Q: The target is a carboxypeptidase regulatory-like domain-containing protein from Hymenobacter: MREQEVVHFRTVPGKAPVLFGQVQAVDDAGRYPMATSSVSVDGKVYYTNALGAYRVPVAVGKHQLVVEHTGVRSSRASVKVEPGDSVQVNFYLRYAD

The starting antibody Fv is: VH: QVQLVESGGGVVQPGRSLRLSCAASGFTVSDYFMHWVRQAPGKGLEWVALIPPGQDQEYYADSVKGRFTISRDNSKNTVYLQVNTLRAEDTALYYCARARISRGGRPTFTFAYWGQGTLVTVSS VL: QSVLTQPPSVSAAPGQMVTISCSGSSSKIGRFYFSWYQHLPGTAPKLLIYDNNKRASGIPDRFSGSKSGTSVTLGITGLQTGDEADYYCGTEIFYKAKVVFGGGTKLTVL

Modelled complex:
Amino acid sequence: MREQEVVHFRTVPGKAPVLFGQVQAVDDAGRYPMATSSVSVDGKVYYTNALGAYRVPVAVGKHQLVVEHTGVRSSRASVKVEPGDSVQVNFYLRYAD
Amino acid sequence: QVQLVESGGGVVQPGRSLRLSCAASGFTVSDYFMHWVRQAPGKGLEWVALIPPGQDQEYYADSVKGRFTISRDNSKNTVYLQVNTLRAEDTALYYCARARISRGGRPTFTFAYWGQGTLVTVSS
Amino acid sequence: QSVLTQPPSVSAAPGQMVTISCSGSSSKIGRFYFSWYQHLPGTAPKLLIYDNNKRASGIPDRFSGSKSGTSVTLGITGLQTGDEADYYCGTEIFYKAKVVFGGGTKLTVL
């Protein structure tokens, strides 16, 4: 299973692009939405909601995401956001040893 | 310097409501995970609720879910706990606490700063 | 009926050493970072140890923390009468953004 999943969507013209997605922990028993995970986008920190979801308006260009939570390994992604884009980035986290 | 001052406690009958306040100074409440923790007479600490920075998604202990509401007013730099449908077992000293945030913004749910507490007594 | 188990009480003489244990009831409760709090009557709780073994600001090094598996231990050396207090461990329930405390341990310095 991949640690991340990236999907590009067209946006409404004139609307700011967004990065959005879900943060989940994964083990043999299933997937767990990770509430209050930190999602850093270019160094600015956002937190997932009770469903593990986040949504961050961004400029067109390349962005760095870092996801952290208690008890899991941090996960990083680099994504390029094009004009007219919204990008879904889902994170599937592994437990820290 | 960080300070948290709770108020709004009192003696009330079962089924009534109170609003507890936590006035903060030395930091902006919307930048931190803010919590309520209570201690019933002769009992240990019990976590009650939290509100994350920058959003209104709240989290509650099962014992108070559906009856209590945590909120904040950023213009007053104040966190609230609305305590509804009060029961005898809700009698406790209610503390406001600020959670520590680690490097990189990861919440640690560790309470370095506490207020003095406000007492709620539910008498029947 | 805390999900974190602590002994109800411990005691030792001044100058001696004690340990206070705290263990989670499952791997999902005991996997993560623990904190320790000292609670003196009439005061707010005071953070002693965070992230299992790091001392909070101003806490003397005779207080220490350690973790093994799902269990954590608070160690106090050179006991003083002022250490007589209730001690609580605390942690997050994994992925739920809920916090739990142990039932507390009363330390008596005799």

A: All structures and binding outcomes here are computed predictions, not measurements.

Q: Numbering each chain sequentially, how does light-chain F32→P compare with the starting design in affinity?

A: It is predicted to outperform it and becomes the parent sequence. In CDR-L1, phenylalanine rests against target G71, whereas proline only grazes target T70. Light-chain K28 also loses its hydrogen bond to target Y32, so the contacts don't explain the gain.

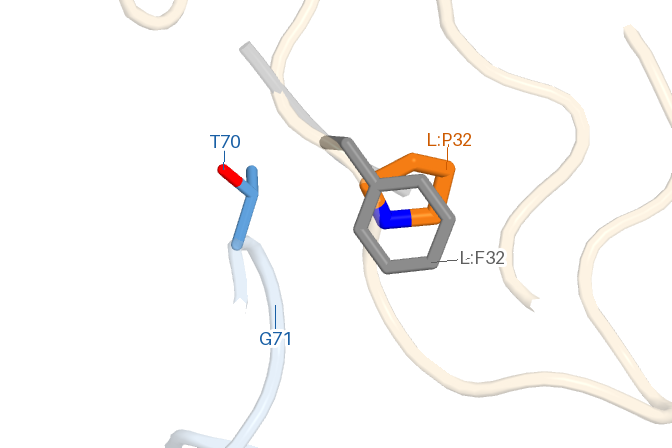
Light-chain F32→P near target T70 and G71, with the old side chain gray, the new one orange and target residues blue. In every panel, a dashed line is a polar contact in that particular model; the text follows the consensus of the predictions, so the two can differ.

Q: Can heavy-chain G104→S be regarded as beneficial for engaging the target?

A: Yes, it is modelled as beneficial, and it is kept. The CDR-H3 glycine just brushes target V45, while serine hydrogen-bonds to target E68. Pairing a hydroxyl with that carboxylate plausibly outweighs the lost contact between heavy-chain F109 and target T36.

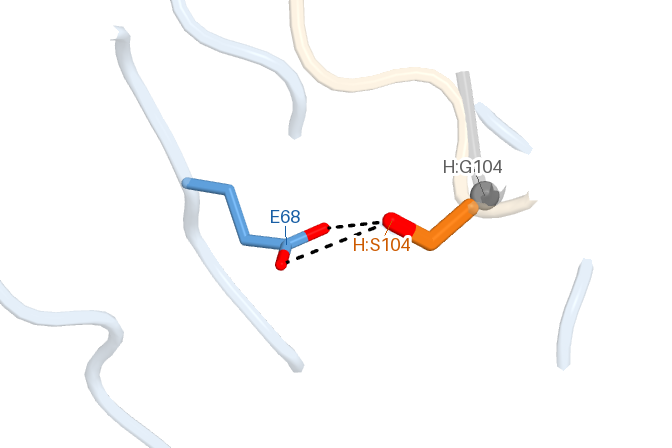
Heavy-chain G104→S beside target E68.

Q: If the heavy-chain R106→Q mutant were built, would it beat the parent sequence?

A: Probably not; it is predicted to fall far short. Both side chains lie against target E68 and H69 from CDR-H3, and glutamine even adds hydrogen bonds to the backbone of target H69 and T70. Those apparently cannot replace a positive charge near the acidic E68.

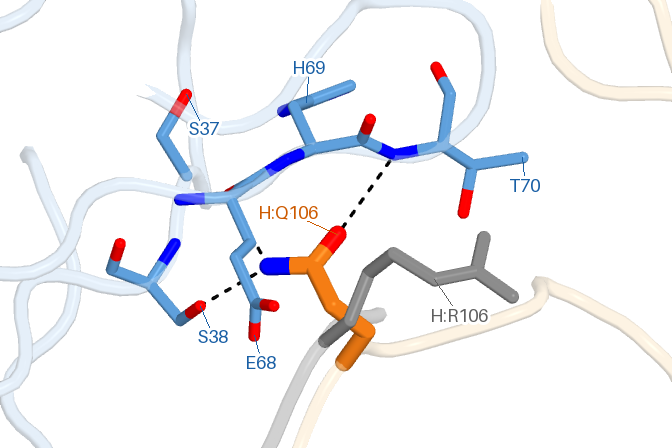
Heavy-chain R106→Q with target S38, E68, H69 and T70.

Q: How does light-chain R31→H with E92→F compare with the parent sequence?

A: The pair outperforms it in predicted affinity, and both changes carry forward. In CDR-L1, histidine gives up arginine's contact with target Y95 and skims target G71. In CDR-L3, phenylalanine trades glutamate's hydrogen bond to target H69 for packing against H69 and T70. Heavy-chain P107 and F109 also reach target H69, and F109 regains target T36, while light-chain Y95 and A97 lose contacts along target M34 to T36. Better enclosure of H69 may be the reason, though neither change is tested alone.

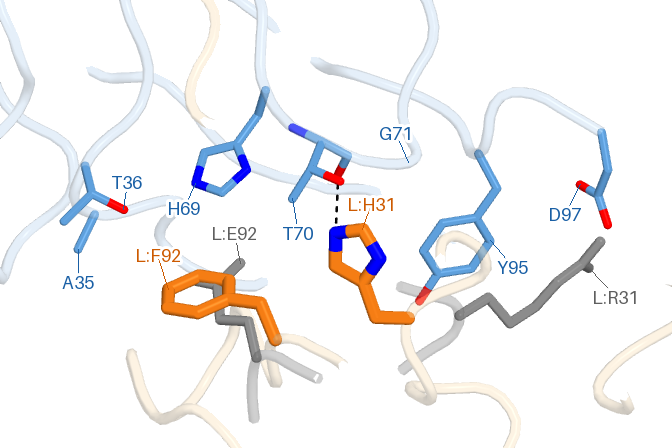
Light-chain R31→H and E92→F with target H69, T70, G71 and Y95.

Q: Is heavy-chain S104→D beneficial for binding?

A: No, it is predicted to be highly detrimental. The hydrogen bond to target E68 gives way to two neighbouring negative charges, which probably repel. Light-chain Y33 also loses contact with target A96.

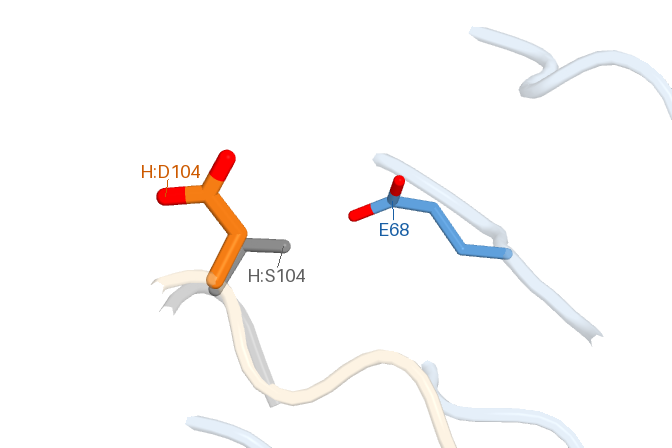
Heavy-chain S104→D beside target E68.

Q: Would a light-chain H31→N mutant beat the parent sequence?

A: Probably not; their computed binding is about even, so histidine stays. Asparagine settles against target Y95 where histidine only skims target G71, but that contact brings no evident advantage.

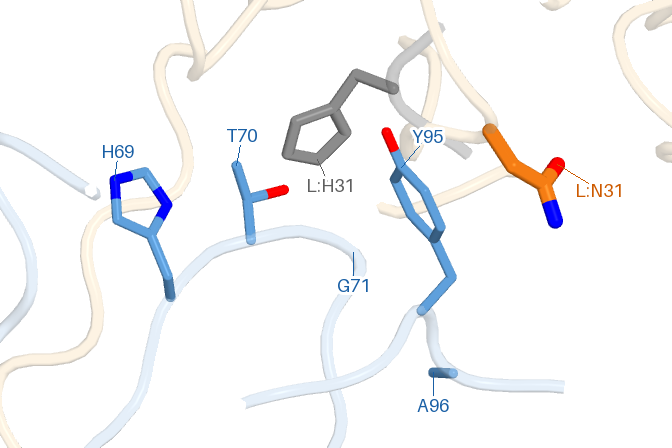
Light-chain H31→N with target G71, Y95 and A96.

Q: How does heavy-chain T108→Q with light-chain K28→V compare in affinity?

A: It is expected to fall far short of the parent sequence. Either side chain at CDR-H3 position 108 only grazes target T70, and neither at CDR-L1 position 28 holds a lasting target contact. The harm may be indirect, since light-chain Y33 and F92 lose their packing on target A96 and T70, respectively. It cannot be assigned to either change.

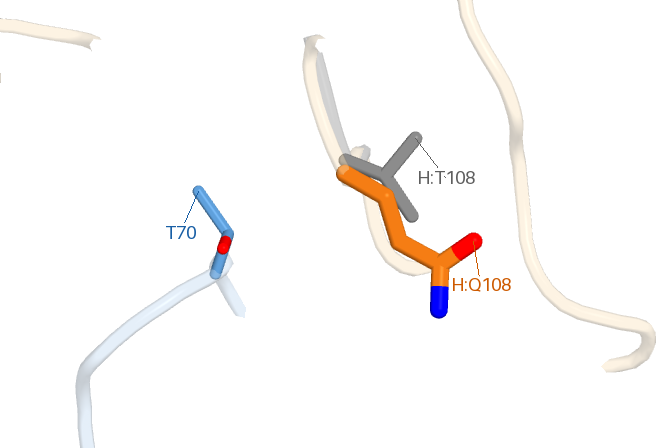
Heavy-chain T108→Q near target T70.

Q: Can heavy-chain R106→H be considered beneficial?

A: No, predicted binding is much worse. Histidine keeps the contacts with target E68 and H69 and adds T70, but it is shorter than arginine and mostly neutral, which again suggests that charge or reach matters. Heavy-chain Q55 loses its hydrogen bond to the target Y47 backbone, and the same light-chain Y33 and F92 contacts disappear.

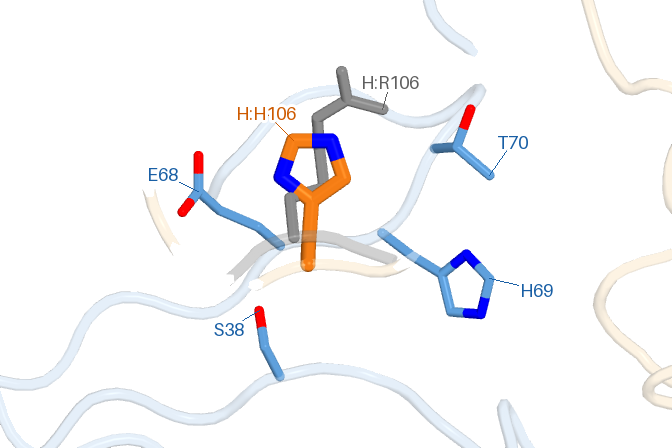
Heavy-chain R106→H with target S38, E68, H69 and T70.

Q: Assuming heavy-chain I101→W were built, would it bind better than the parent sequence?

A: Probably not; it is modelled as far weaker. The CDR-H3 isoleucine lightly touches target Y47, and tryptophan finds no stable target contact. Its bulk may disturb the neighbouring loops, as heavy-chain F109 leaves target T36, and light-chain Y33 and F92 again lose target A96 and T70.

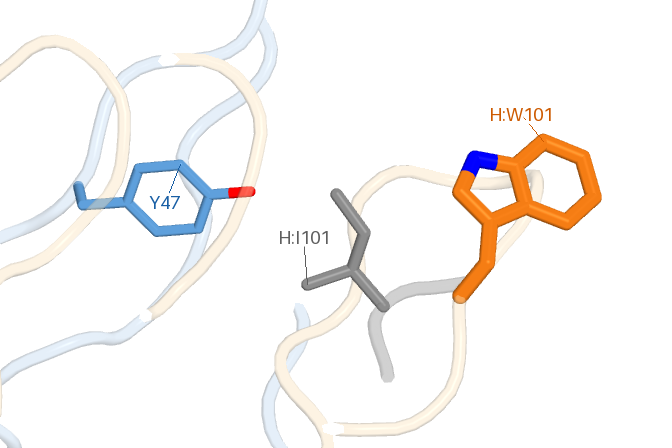
Heavy-chain I101→W near target Y47.

Q: Where does heavy-chain F109→L stand against the parent sequence?

A: Its predicted affinity falls far short. The CDR-H3 phenylalanine presses against target T36 and H69, which leucine hardly reaches, so the broad ring seems necessary to fill that space. Light-chain F94 exchanges target A25 for H69 and T70, while light-chain F92 loses target T70.

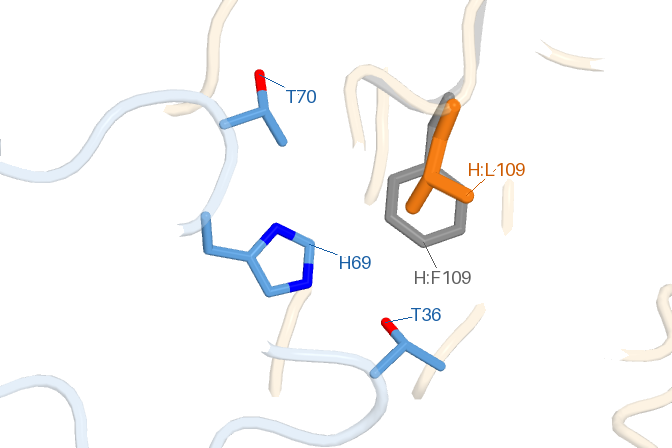
Heavy-chain F109→L with target T36, H69 and T70.

Q: Are heavy-chain Q55→L and G105→W beneficial together?

A: No, they are computed to be very detrimental. In CDR-H2, leucine cannot make glutamine's hydrogen bond to the target Y47 backbone and loses steady contact. In CDR-H3, tryptophan retains glycine's backbone hydrogen bond to target Y47 and adds packing on target V45. The lost bond, the loss of glycine's flexibility, or both could be responsible.

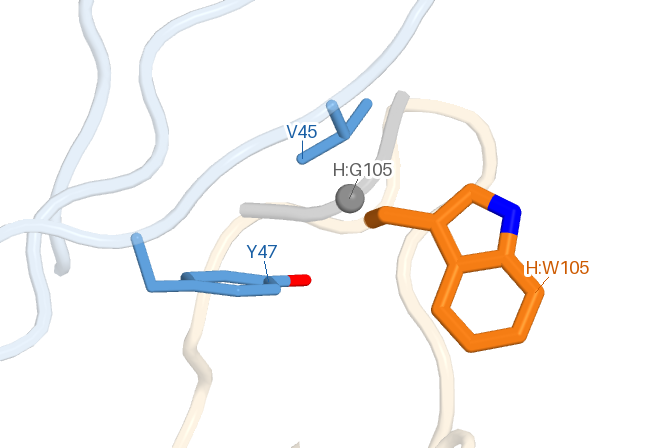
Heavy-chain G105→W with target V45 and Y47.

Q: Would heavy-chain R106→N with light-chain P32→Y beat the parent sequence?

A: Probably not; it is predicted to fall short. Asparagine still meets target E68 and H69 but lacks the charge, and tyrosine loses proline's faint contact with target G71. Light-chain K28 and H31 gain hydrogen bonds to target Y32 and D97, but heavy-chain Q55 and P107 and light-chain Y33 lose their contacts with target Y47, H69 and A96, respectively. Removing arginine and restoring a bulky aromatic could each contribute.

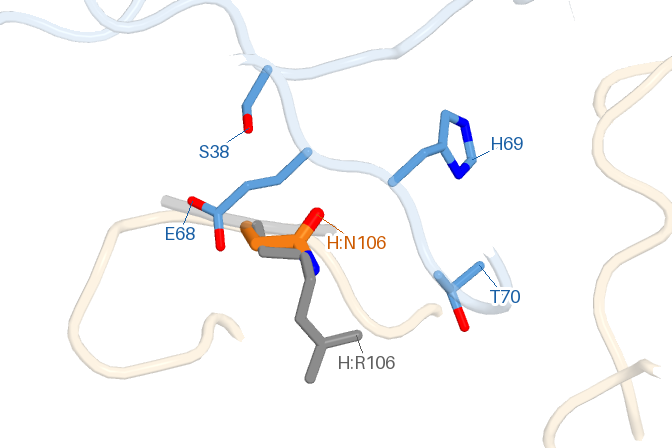
Heavy-chain R106→N with target S38, E68, H69 and T70.

Q: How does heavy-chain P53→F compare in affinity?

A: It is predicted to fall far below the parent sequence. The CDR-H2 proline sits against target Y47. The mutant cannot be placed reliably on the target, so its contacts are unknown; phenylalanine might crowd Y47 or reshape the loop.

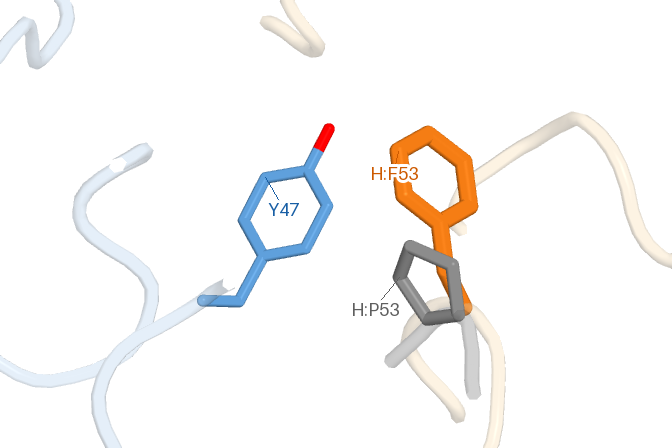
Heavy-chain P53→F near target Y47.

Q: Does light-chain Y95→T benefit binding?

A: No, it is modelled as inconsequential, and tyrosine stays. Both residues contact target Y32 from CDR-L3, which suggests that the binder's ring is dispensable here.

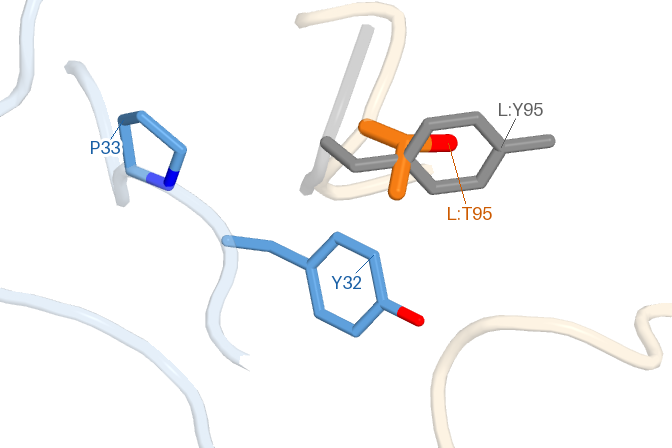
Light-chain Y95→T with target Y32 and P33.

Q: Would a mutant combining heavy-chain Q57→E with light-chain G30→A and F94→Y beat the parent sequence?

A: Most likely, yes; predicted binding improves, and all three are kept. In CDR-H2, glutamate rests on target A50 as glutamine does. In CDR-L1, alanine brushes target D97 where glycine brushes target Y95. In CDR-L3, tyrosine keeps target M34 and Y95, drops A25, adds Y32, H69 and T70, and hydrogen-bonds to the T70 backbone. Light-chain H31 gains a hydrogen bond to target D97, and light-chain Y33 trades packing on target A96 for a backbone hydrogen bond to target T70. Tyrosine's hydroxyl is a plausible contributor, but no mutant isolates it.

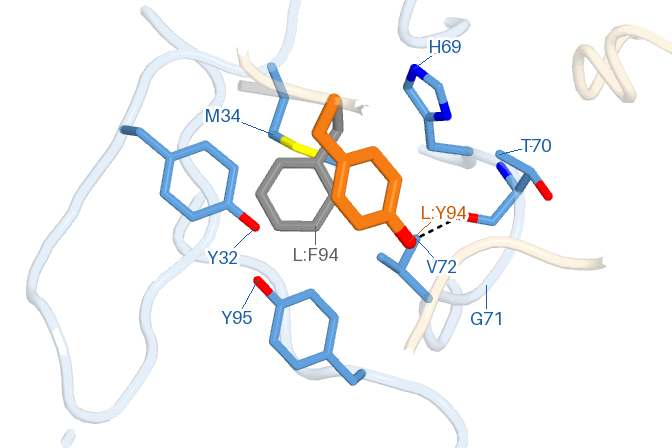
Light-chain F94→Y with target Y32, M34, H69, T70 and Y95.

Q: Which design is best overall?

A: It carries heavy-chain Q57→E and G104→S with light-chain G30→A, R31→H, F32→P, E92→F and F94→Y. It is predicted to bind far better than the start, with a confidently modelled interface: VH: QVQLVESGGGVVQPGRSLRLSCAASGFTVSDYFMHWVRQAPGKGLEWVALIPPGQDEEYYADSVKGRFTISRDNSKNTVYLQVNTLRAEDTALYYCARARISRSGRPTFTFAYWGQGTLVTVSS VL: QSVLTQPPSVSAAPGQMVTISCSGSSSKIAHPYFSWYQHLPGTAPKLLIYDNNKRASGIPDRFSGSKSGTSVTLGITGLQTGDEADYYCGTFIYYKAKVVFGGGTKLTVL

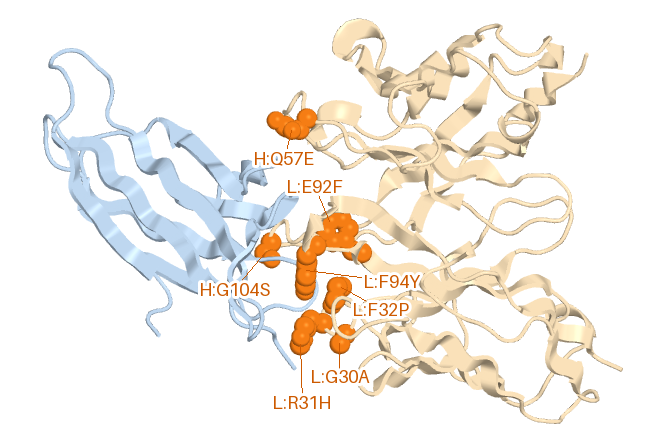
The whole final complex, with the target pale blue, the binder pale orange and the changed side chains as orange spheres.

Q: What does this target want from a binder?

A: The predictions favor aromatic rings around target H69 and T70, supplied by heavy-chain F109 and light-chain F92 and Y94. Beside target E68, they favor a small hydrogen-bond donor at heavy-chain 104 and a long, positive arginine at 106.

Target Y47 is met by the ring of heavy-chain F33, a compact heavy-chain P53, and hydrogen bonds from heavy-chain Q55 and the G105 backbone. Heavy-chain Y59 covers target A35, T36 and A50. Target D97 takes a hydrogen bond from light-chain H31 and a salt bridge from light-chain framework K67. Proline is favored over phenylalanine at light-chain 32, while light-chain 31 tolerates asparagine and 95 tolerates threonine.

The predictions disfavor a negative charge next to target E68, replacing heavy-chain R106, shrinking heavy-chain F109, and large aromatics at heavy-chain 53 or 101.